# A nanobody against a phage gp6-like head-tail connector protein

## The starting interface

The starting design was a nanobody modelled against a largely helical face of a phage gp6-like head-tail connector protein. All structures, and the effect of every mutation, were inferred from computation rather than measured.

Target: MELEILQDLKNYFGDDYEEEQESTLLFCIKRSIKSFKNKRNYPSAYPQIMIEKDMDKYYSCLLDLSLYWAIKQGYEFQGSHSENSTNRSWESESEIYSLHNVIPIARIL

Starting nanobody: ELQLVESGGGLVQAGGSLTVSCAASGFTVSENNMGWSRQAPGKERELVAGIFNDGYTVYADTVKGRFTISRDNAKNTLYLQMNSLKPEDTAMYYCARLGLSIRRGGARDYWGQGTQVTVSG

Numbering is sequential along each chain, not by antibody convention. Nanobody Leu47, Phe52, Val58 and Leu98 surrounded target Phe27. In CDR2, Asp54 formed a salt bridge with target Arg31, and Tyr56 lay against target Arg31 and Lys34. CDR3 reached the target loops bearing Asp16 and Tyr75.

## CDR2 and CDR3 across the target face

The first candidate, p.Gly50Trp with p.Leu100Asp, left predicted binding about the same. Trp50 gained packing against target Thr24 and Phe27, but neighboring contacts were lost, including Gly99's backbone hydrogen bond to target Thr24, perhaps offsetting the gain. Position 100 stayed peripheral. The starting design remained the current lead.

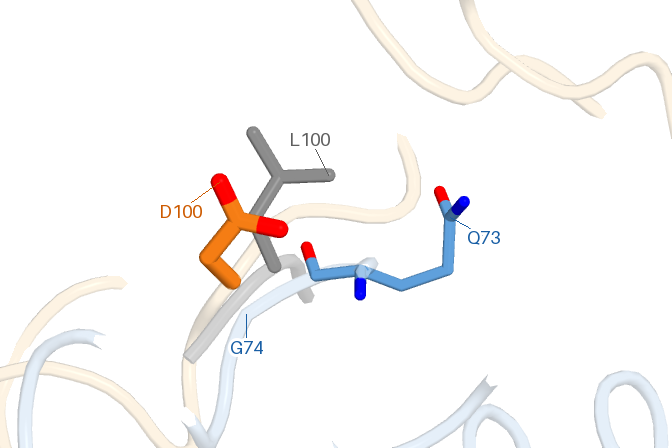
The p.Leu100Asp mutation beside target Gln73 and Gly74, with the old side chain gray, the new one orange and target residues blue. Only one of the repeated predictions is pictured each time, with dashes for its possible hydrogen bonds; a bond that most other predictions lack is treated as absent in the text.

Together, p.Asp54Trp, p.Tyr59Glu and p.Arg103Lys were predicted to impair binding severely. The nanobody could not be placed reliably. Tyr59 and Arg103 had only grazed the target, so losing Asp54's salt bridge to target Arg31 was a plausible cause.

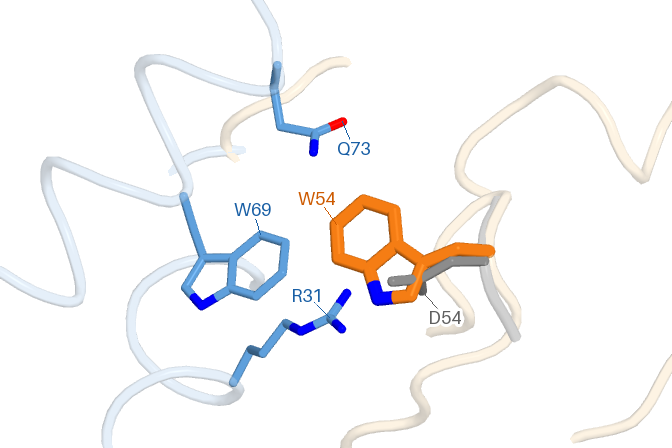
The p.Asp54Trp mutation, laid onto the earlier pose, near target Arg31, Trp69 and Gln73.

Alone, p.Tyr56Phe was computed to be neutral. Removing the hydroxyl cost a hydrogen bond to the backbone of target Ser35, but the ring still rested on target Arg31 and Lys34, suggesting that the bond was dispensable.

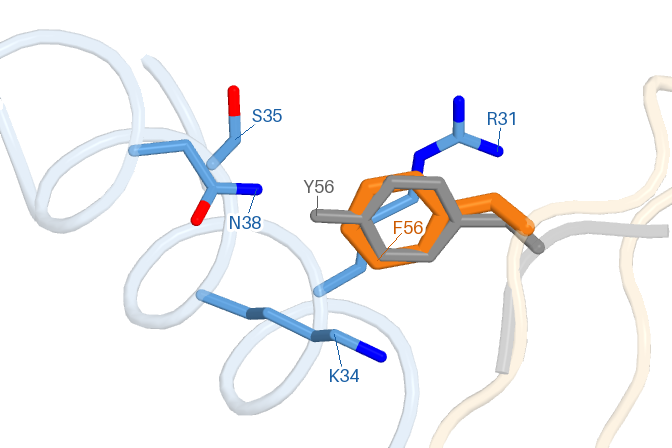
The p.Tyr56Phe mutation beside target Arg31, Lys34 and Ser35.

The predicted effect of p.Gly35Val with p.Val58Glu was negative. No dependable complex emerged. Val58 had nestled against target Phe27, Lys30 and Arg31, and Gly35 had brushed target Phe27, so added charge or bulk may have disturbed this patch.

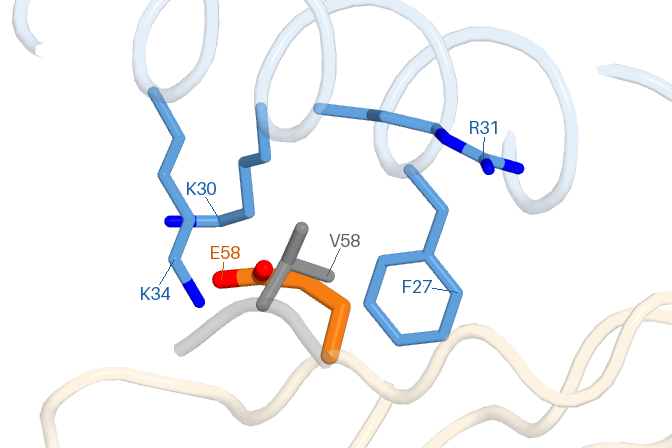
The p.Val58Glu mutation among target Phe27, Lys30, Arg31 and Lys34.

A candidate carrying p.Val58Asp, p.Ile102His and p.Arg103His was predicted to bind worse. Asp58 formed salt bridges with target Lys30 and Lys34, but nanobody Tyr56 and Thr57 lost their hold on the latter. His102 gave up isoleucine's packing against target Asp16 and Tyr75. The new charge pairs apparently did not repay these losses.

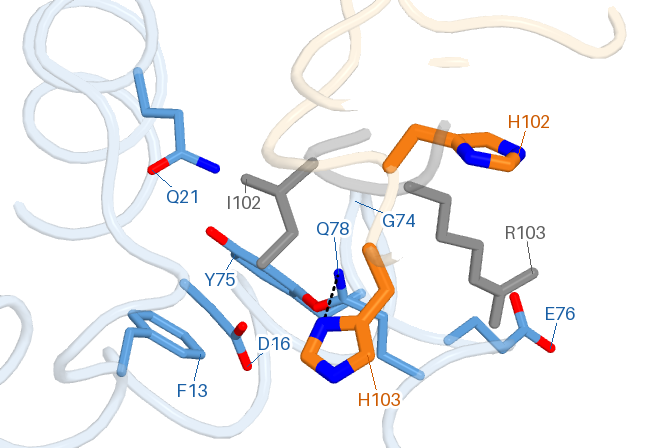
The p.Ile102His and p.Arg103His mutations near target Asp16, Tyr75 and Gln78.

Combining p.Tyr56Gln and p.Ser101Glu was computed to be strongly unfavorable, and the binding geometry was uncertain. Glutamine removed the ring that had covered target Arg31 and Lys34, while glutamate brought negative charge toward an acidic region. Either could have mattered.

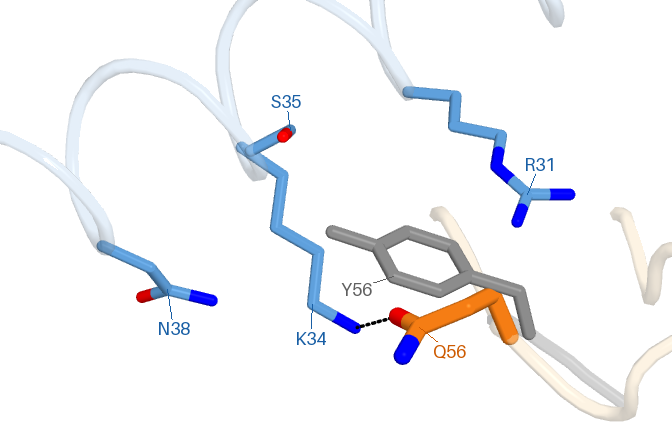
The p.Tyr56Gln mutation with target Arg31, Lys34 and Ser35.

With p.Tyr56Val and p.Ile102Pro, predicted binding hardly changed. The nanobody shifted, and Pro102 merely skimmed target Gly74, but Val56 still met target Arg31 and Lys34. An aromatic ring at 56 thus seemed unnecessary in this setting.

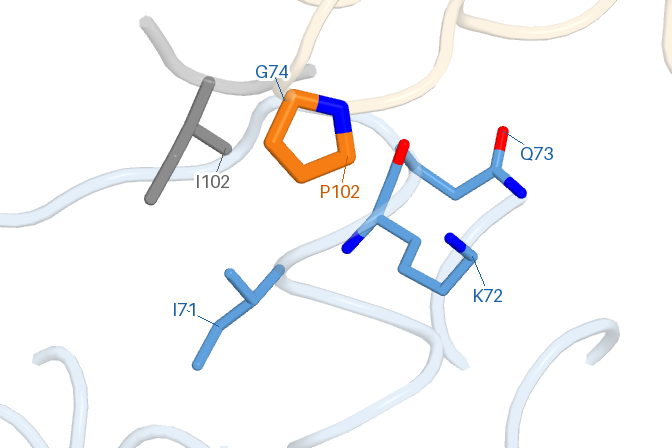
The p.Ile102Pro mutation, with the old binder laid onto the new pose, near target Lys72, Gln73 and Gly74.

The set p.Asp54Glu, p.Tyr56His and p.Ile102Met was predicted to bind far worse. No trustworthy arrangement was available to explain why. Glutamate preserved the charge at 54, although its extra length may have suited target Arg31 poorly.

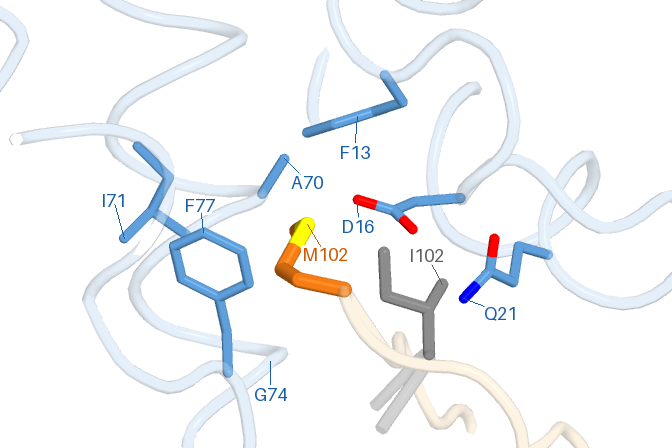
The p.Ile102Met mutation near target Asp16, Gln21 and Gly74.

## The CDR3 edge and its neighbors

On its own, p.Ile102Lys made no appreciable difference to predicted binding. Lysine traded packing against target Asp16 and Tyr75 for contact with target Glu18, without forming a salt bridge. The starting design was still the current lead.

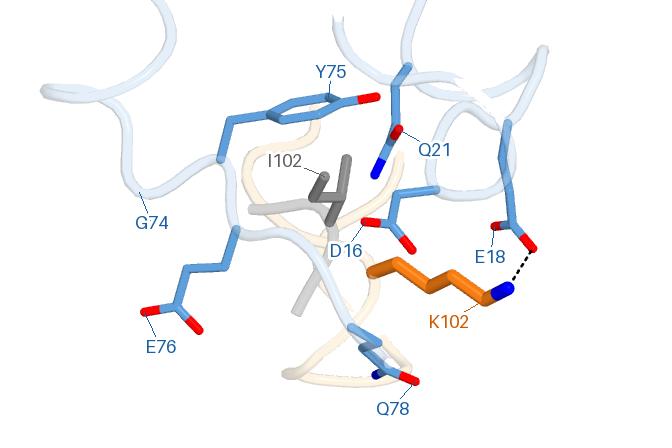
The p.Ile102Lys mutation near target Asp16, Glu18 and Tyr75.

The pair p.Leu100Gln and p.Ile102Arg was predicted to improve binding, and this candidate became the current lead. Arg102 lay against target Glu18 and made the salt bridge that lysine had not, while Gln100 stayed at the margin. That pointed to arginine's broad, charged tip, though neither mutation was tested alone.

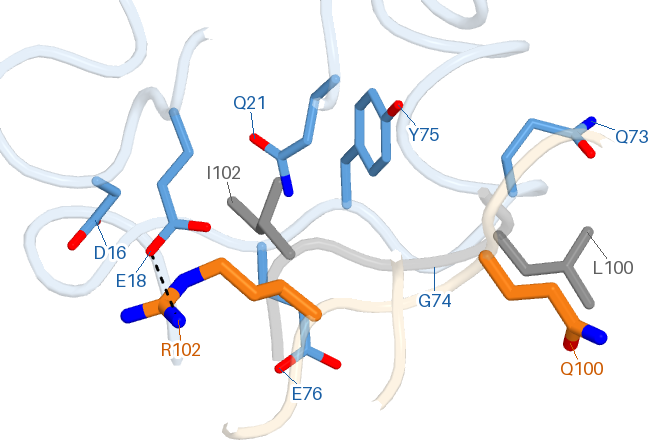
The p.Ile102Arg and p.Leu100Gln mutations with target Glu18, Gln73 and Tyr75.

Adding p.Phe52Tyr, p.Asp54Ser and p.Arg102Glu had a strongly negative predicted effect. The complex could not be modelled with confidence. The mutations removed the charge partners of target Arg31 and Glu18, and added a hydroxyl to the ring beside target Phe27. Any of these could have contributed.

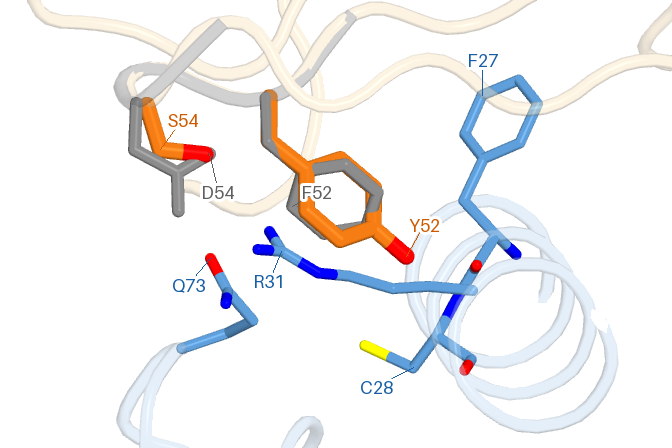
The p.Phe52Tyr and p.Asp54Ser mutations, laid onto the earlier pose, beside target Phe27, Cys28 and Arg31.

The combination of p.Val29Ile, p.Ser101Gly and p.Gly106Arg was computed to be favorable, and all three joined the current lead. Where Gly106 had made no lasting contact, arginine formed salt bridges with target Asp16 and Glu18. Ser101 had leaned on target Gly74; now Gly101 and Arg103 made backbone-to-backbone hydrogen bonds with target Gln73 and Gly74, respectively. Position 29 remained outside the interface. Both charge pairing and glycine's flexibility may have helped.

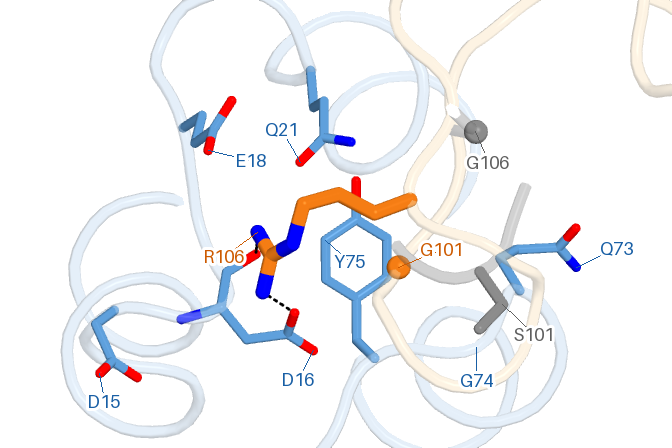
The p.Ser101Gly and p.Gly106Arg mutations with target Asp16, Glu18, Gln73 and Gly74.

Introducing p.Leu98Phe, p.Gln100Leu and p.Gly101Ser was predicted to impair binding greatly. Phe98 kept contact with target Phe27 and reached target Ser23, and Ser101 hydrogen-bonded to target Gly74. However, both backbone-to-backbone bonds with target Gln73 and Gly74 disappeared, suggesting that this close pairing mattered more.

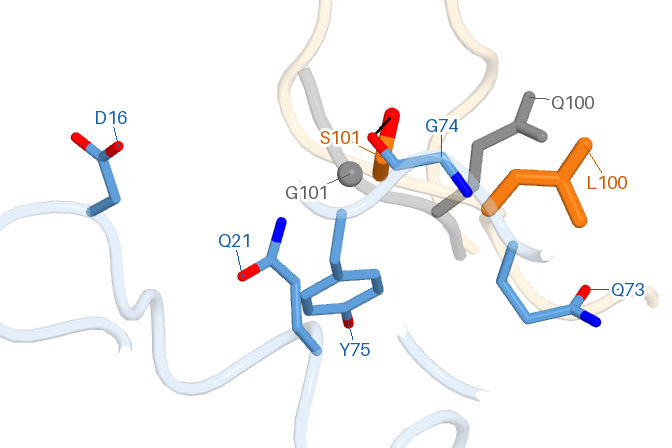
The p.Gly101Ser and p.Gln100Leu mutations beside target Gln73, Gly74 and Tyr75.

For p.Asn33Leu, p.Asp54Trp and p.Gln100His, the computed result was highly unfavorable, with no reliable placement. Leucine could not reproduce Asn33's hydrogen bond to target Gln73, and tryptophan again removed the acidic partner of target Arg31. Their separate costs were unknown.

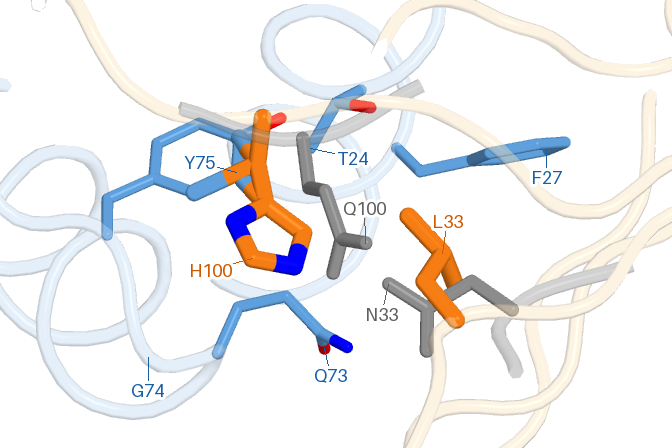
The p.Gln100His and p.Asn33Leu mutations near target Phe27, Gln73 and Tyr75.

## The CDR2 rim and the far end of CDR3

The candidate with p.Tyr56Phe, p.Gln100Leu and p.Arg106Gly was predicted to bind much worse. Phe56 retained its packing, but Gly106 lost the salt bridges to target Asp16 and Glu18, and Gly101 lost its bond to target Gln73. Since p.Tyr56Phe had earlier been neutral, removing arginine was the likeliest cause, although position 100 could not be excluded.

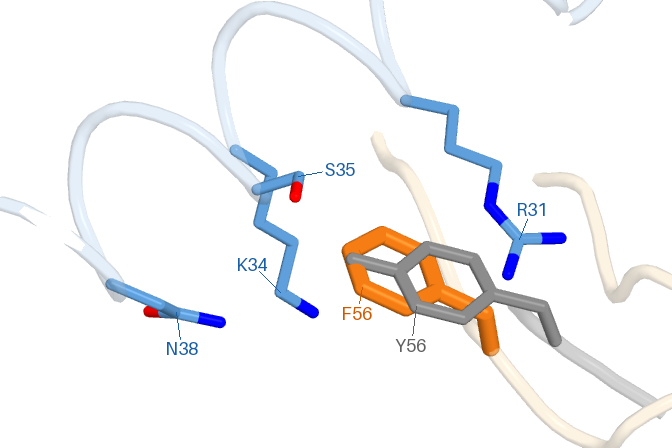
The p.Tyr56Phe mutation near target Arg31, Lys34 and Asn38.

By itself, p.Tyr56Leu had a large negative predicted effect. Leucine touched target Arg31 but no longer Lys34. Phenylalanine and valine, tolerated in candidates built on the starting design, had reached both, so shape probably mattered more than hydrophobicity alone.

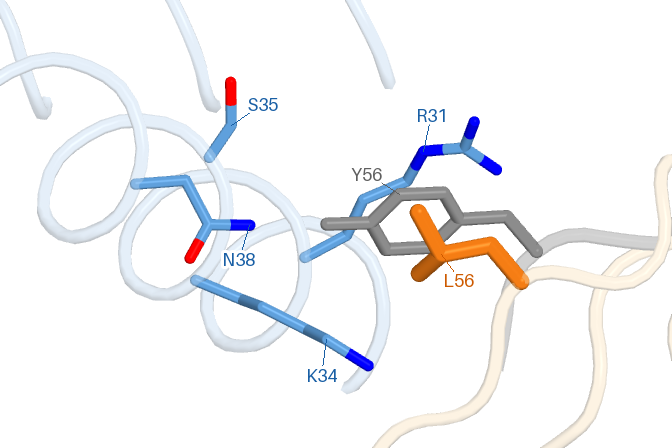
The p.Tyr56Leu mutation beside target Arg31 and Lys34.

The single mutation p.Ala107Phe was predicted to improve binding and entered the current lead. Position 107 kept its backbone hydrogen bond to target Gln21, and the ring added no target contact that explained the gain. Elsewhere, Arg108 acquired a salt bridge with target Glu18, while Arg104 lost a hydrogen bond to target Lys72. The effect may have been indirect, through the shape of CDR3.

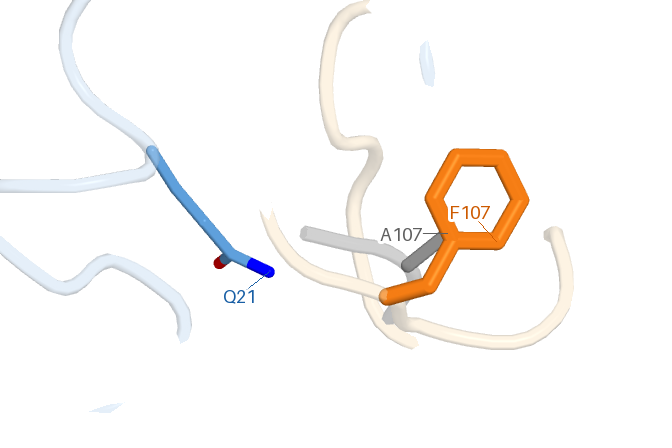
The p.Ala107Phe mutation beside target Gln21.

## The whole interface

The best design carried p.Val29Ile, p.Leu100Gln, p.Ser101Gly, p.Ile102Arg, p.Gly106Arg and p.Ala107Phe. It was predicted to bind far better than the start, with a confidently modelled interface.

Final nanobody: ELQLVESGGGLVQAGGSLTVSCAASGFTISENNMGWSRQAPGKERELVAGIFNDGYTVYADTVKGRFTISRDNAKNTLYLQMNSLKPEDTAMYYCARLGQGRRRGRFRDYWGQGTQVTVSG

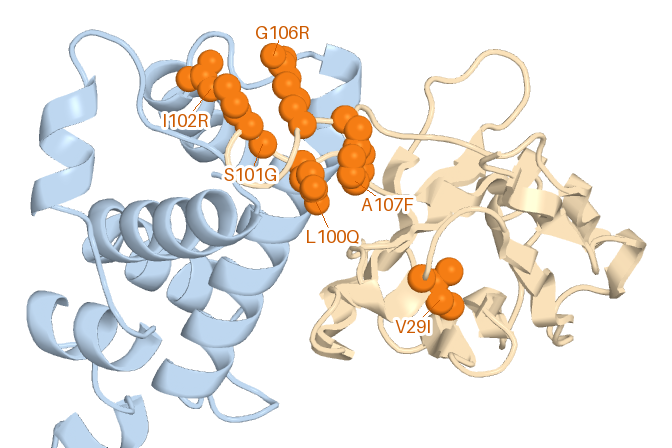
The final complex, with the target pale blue, the nanobody pale orange and side chains that differ from the start as orange spheres.

Along the target's helical face, the predictions favored keeping hydrophobic nanobody residues Leu47, Phe52, Val58 and Leu98 around target Phe27, with Asp54 paired to target Arg31 and Asn33 to target Gln73. Position 56 appeared to need a side chain spanning target Arg31 and Lys34.

In CDR3, they favored arginines facing the acidic patch, glycine at 101 for close backbone pairing, and phenylalanine at 107. In the final model, nanobody Arg106 and Arg108 paired with target Glu18, and Arg103 with target Glu76, while Arg102 had moved to target Asp16 and Gly74.

The predictions argued against leucine at 56. They also disfavored candidates that replaced Asp54, put an acid at 58, or removed Gly101, Arg102 or Arg106, although those mutations always came alongside others.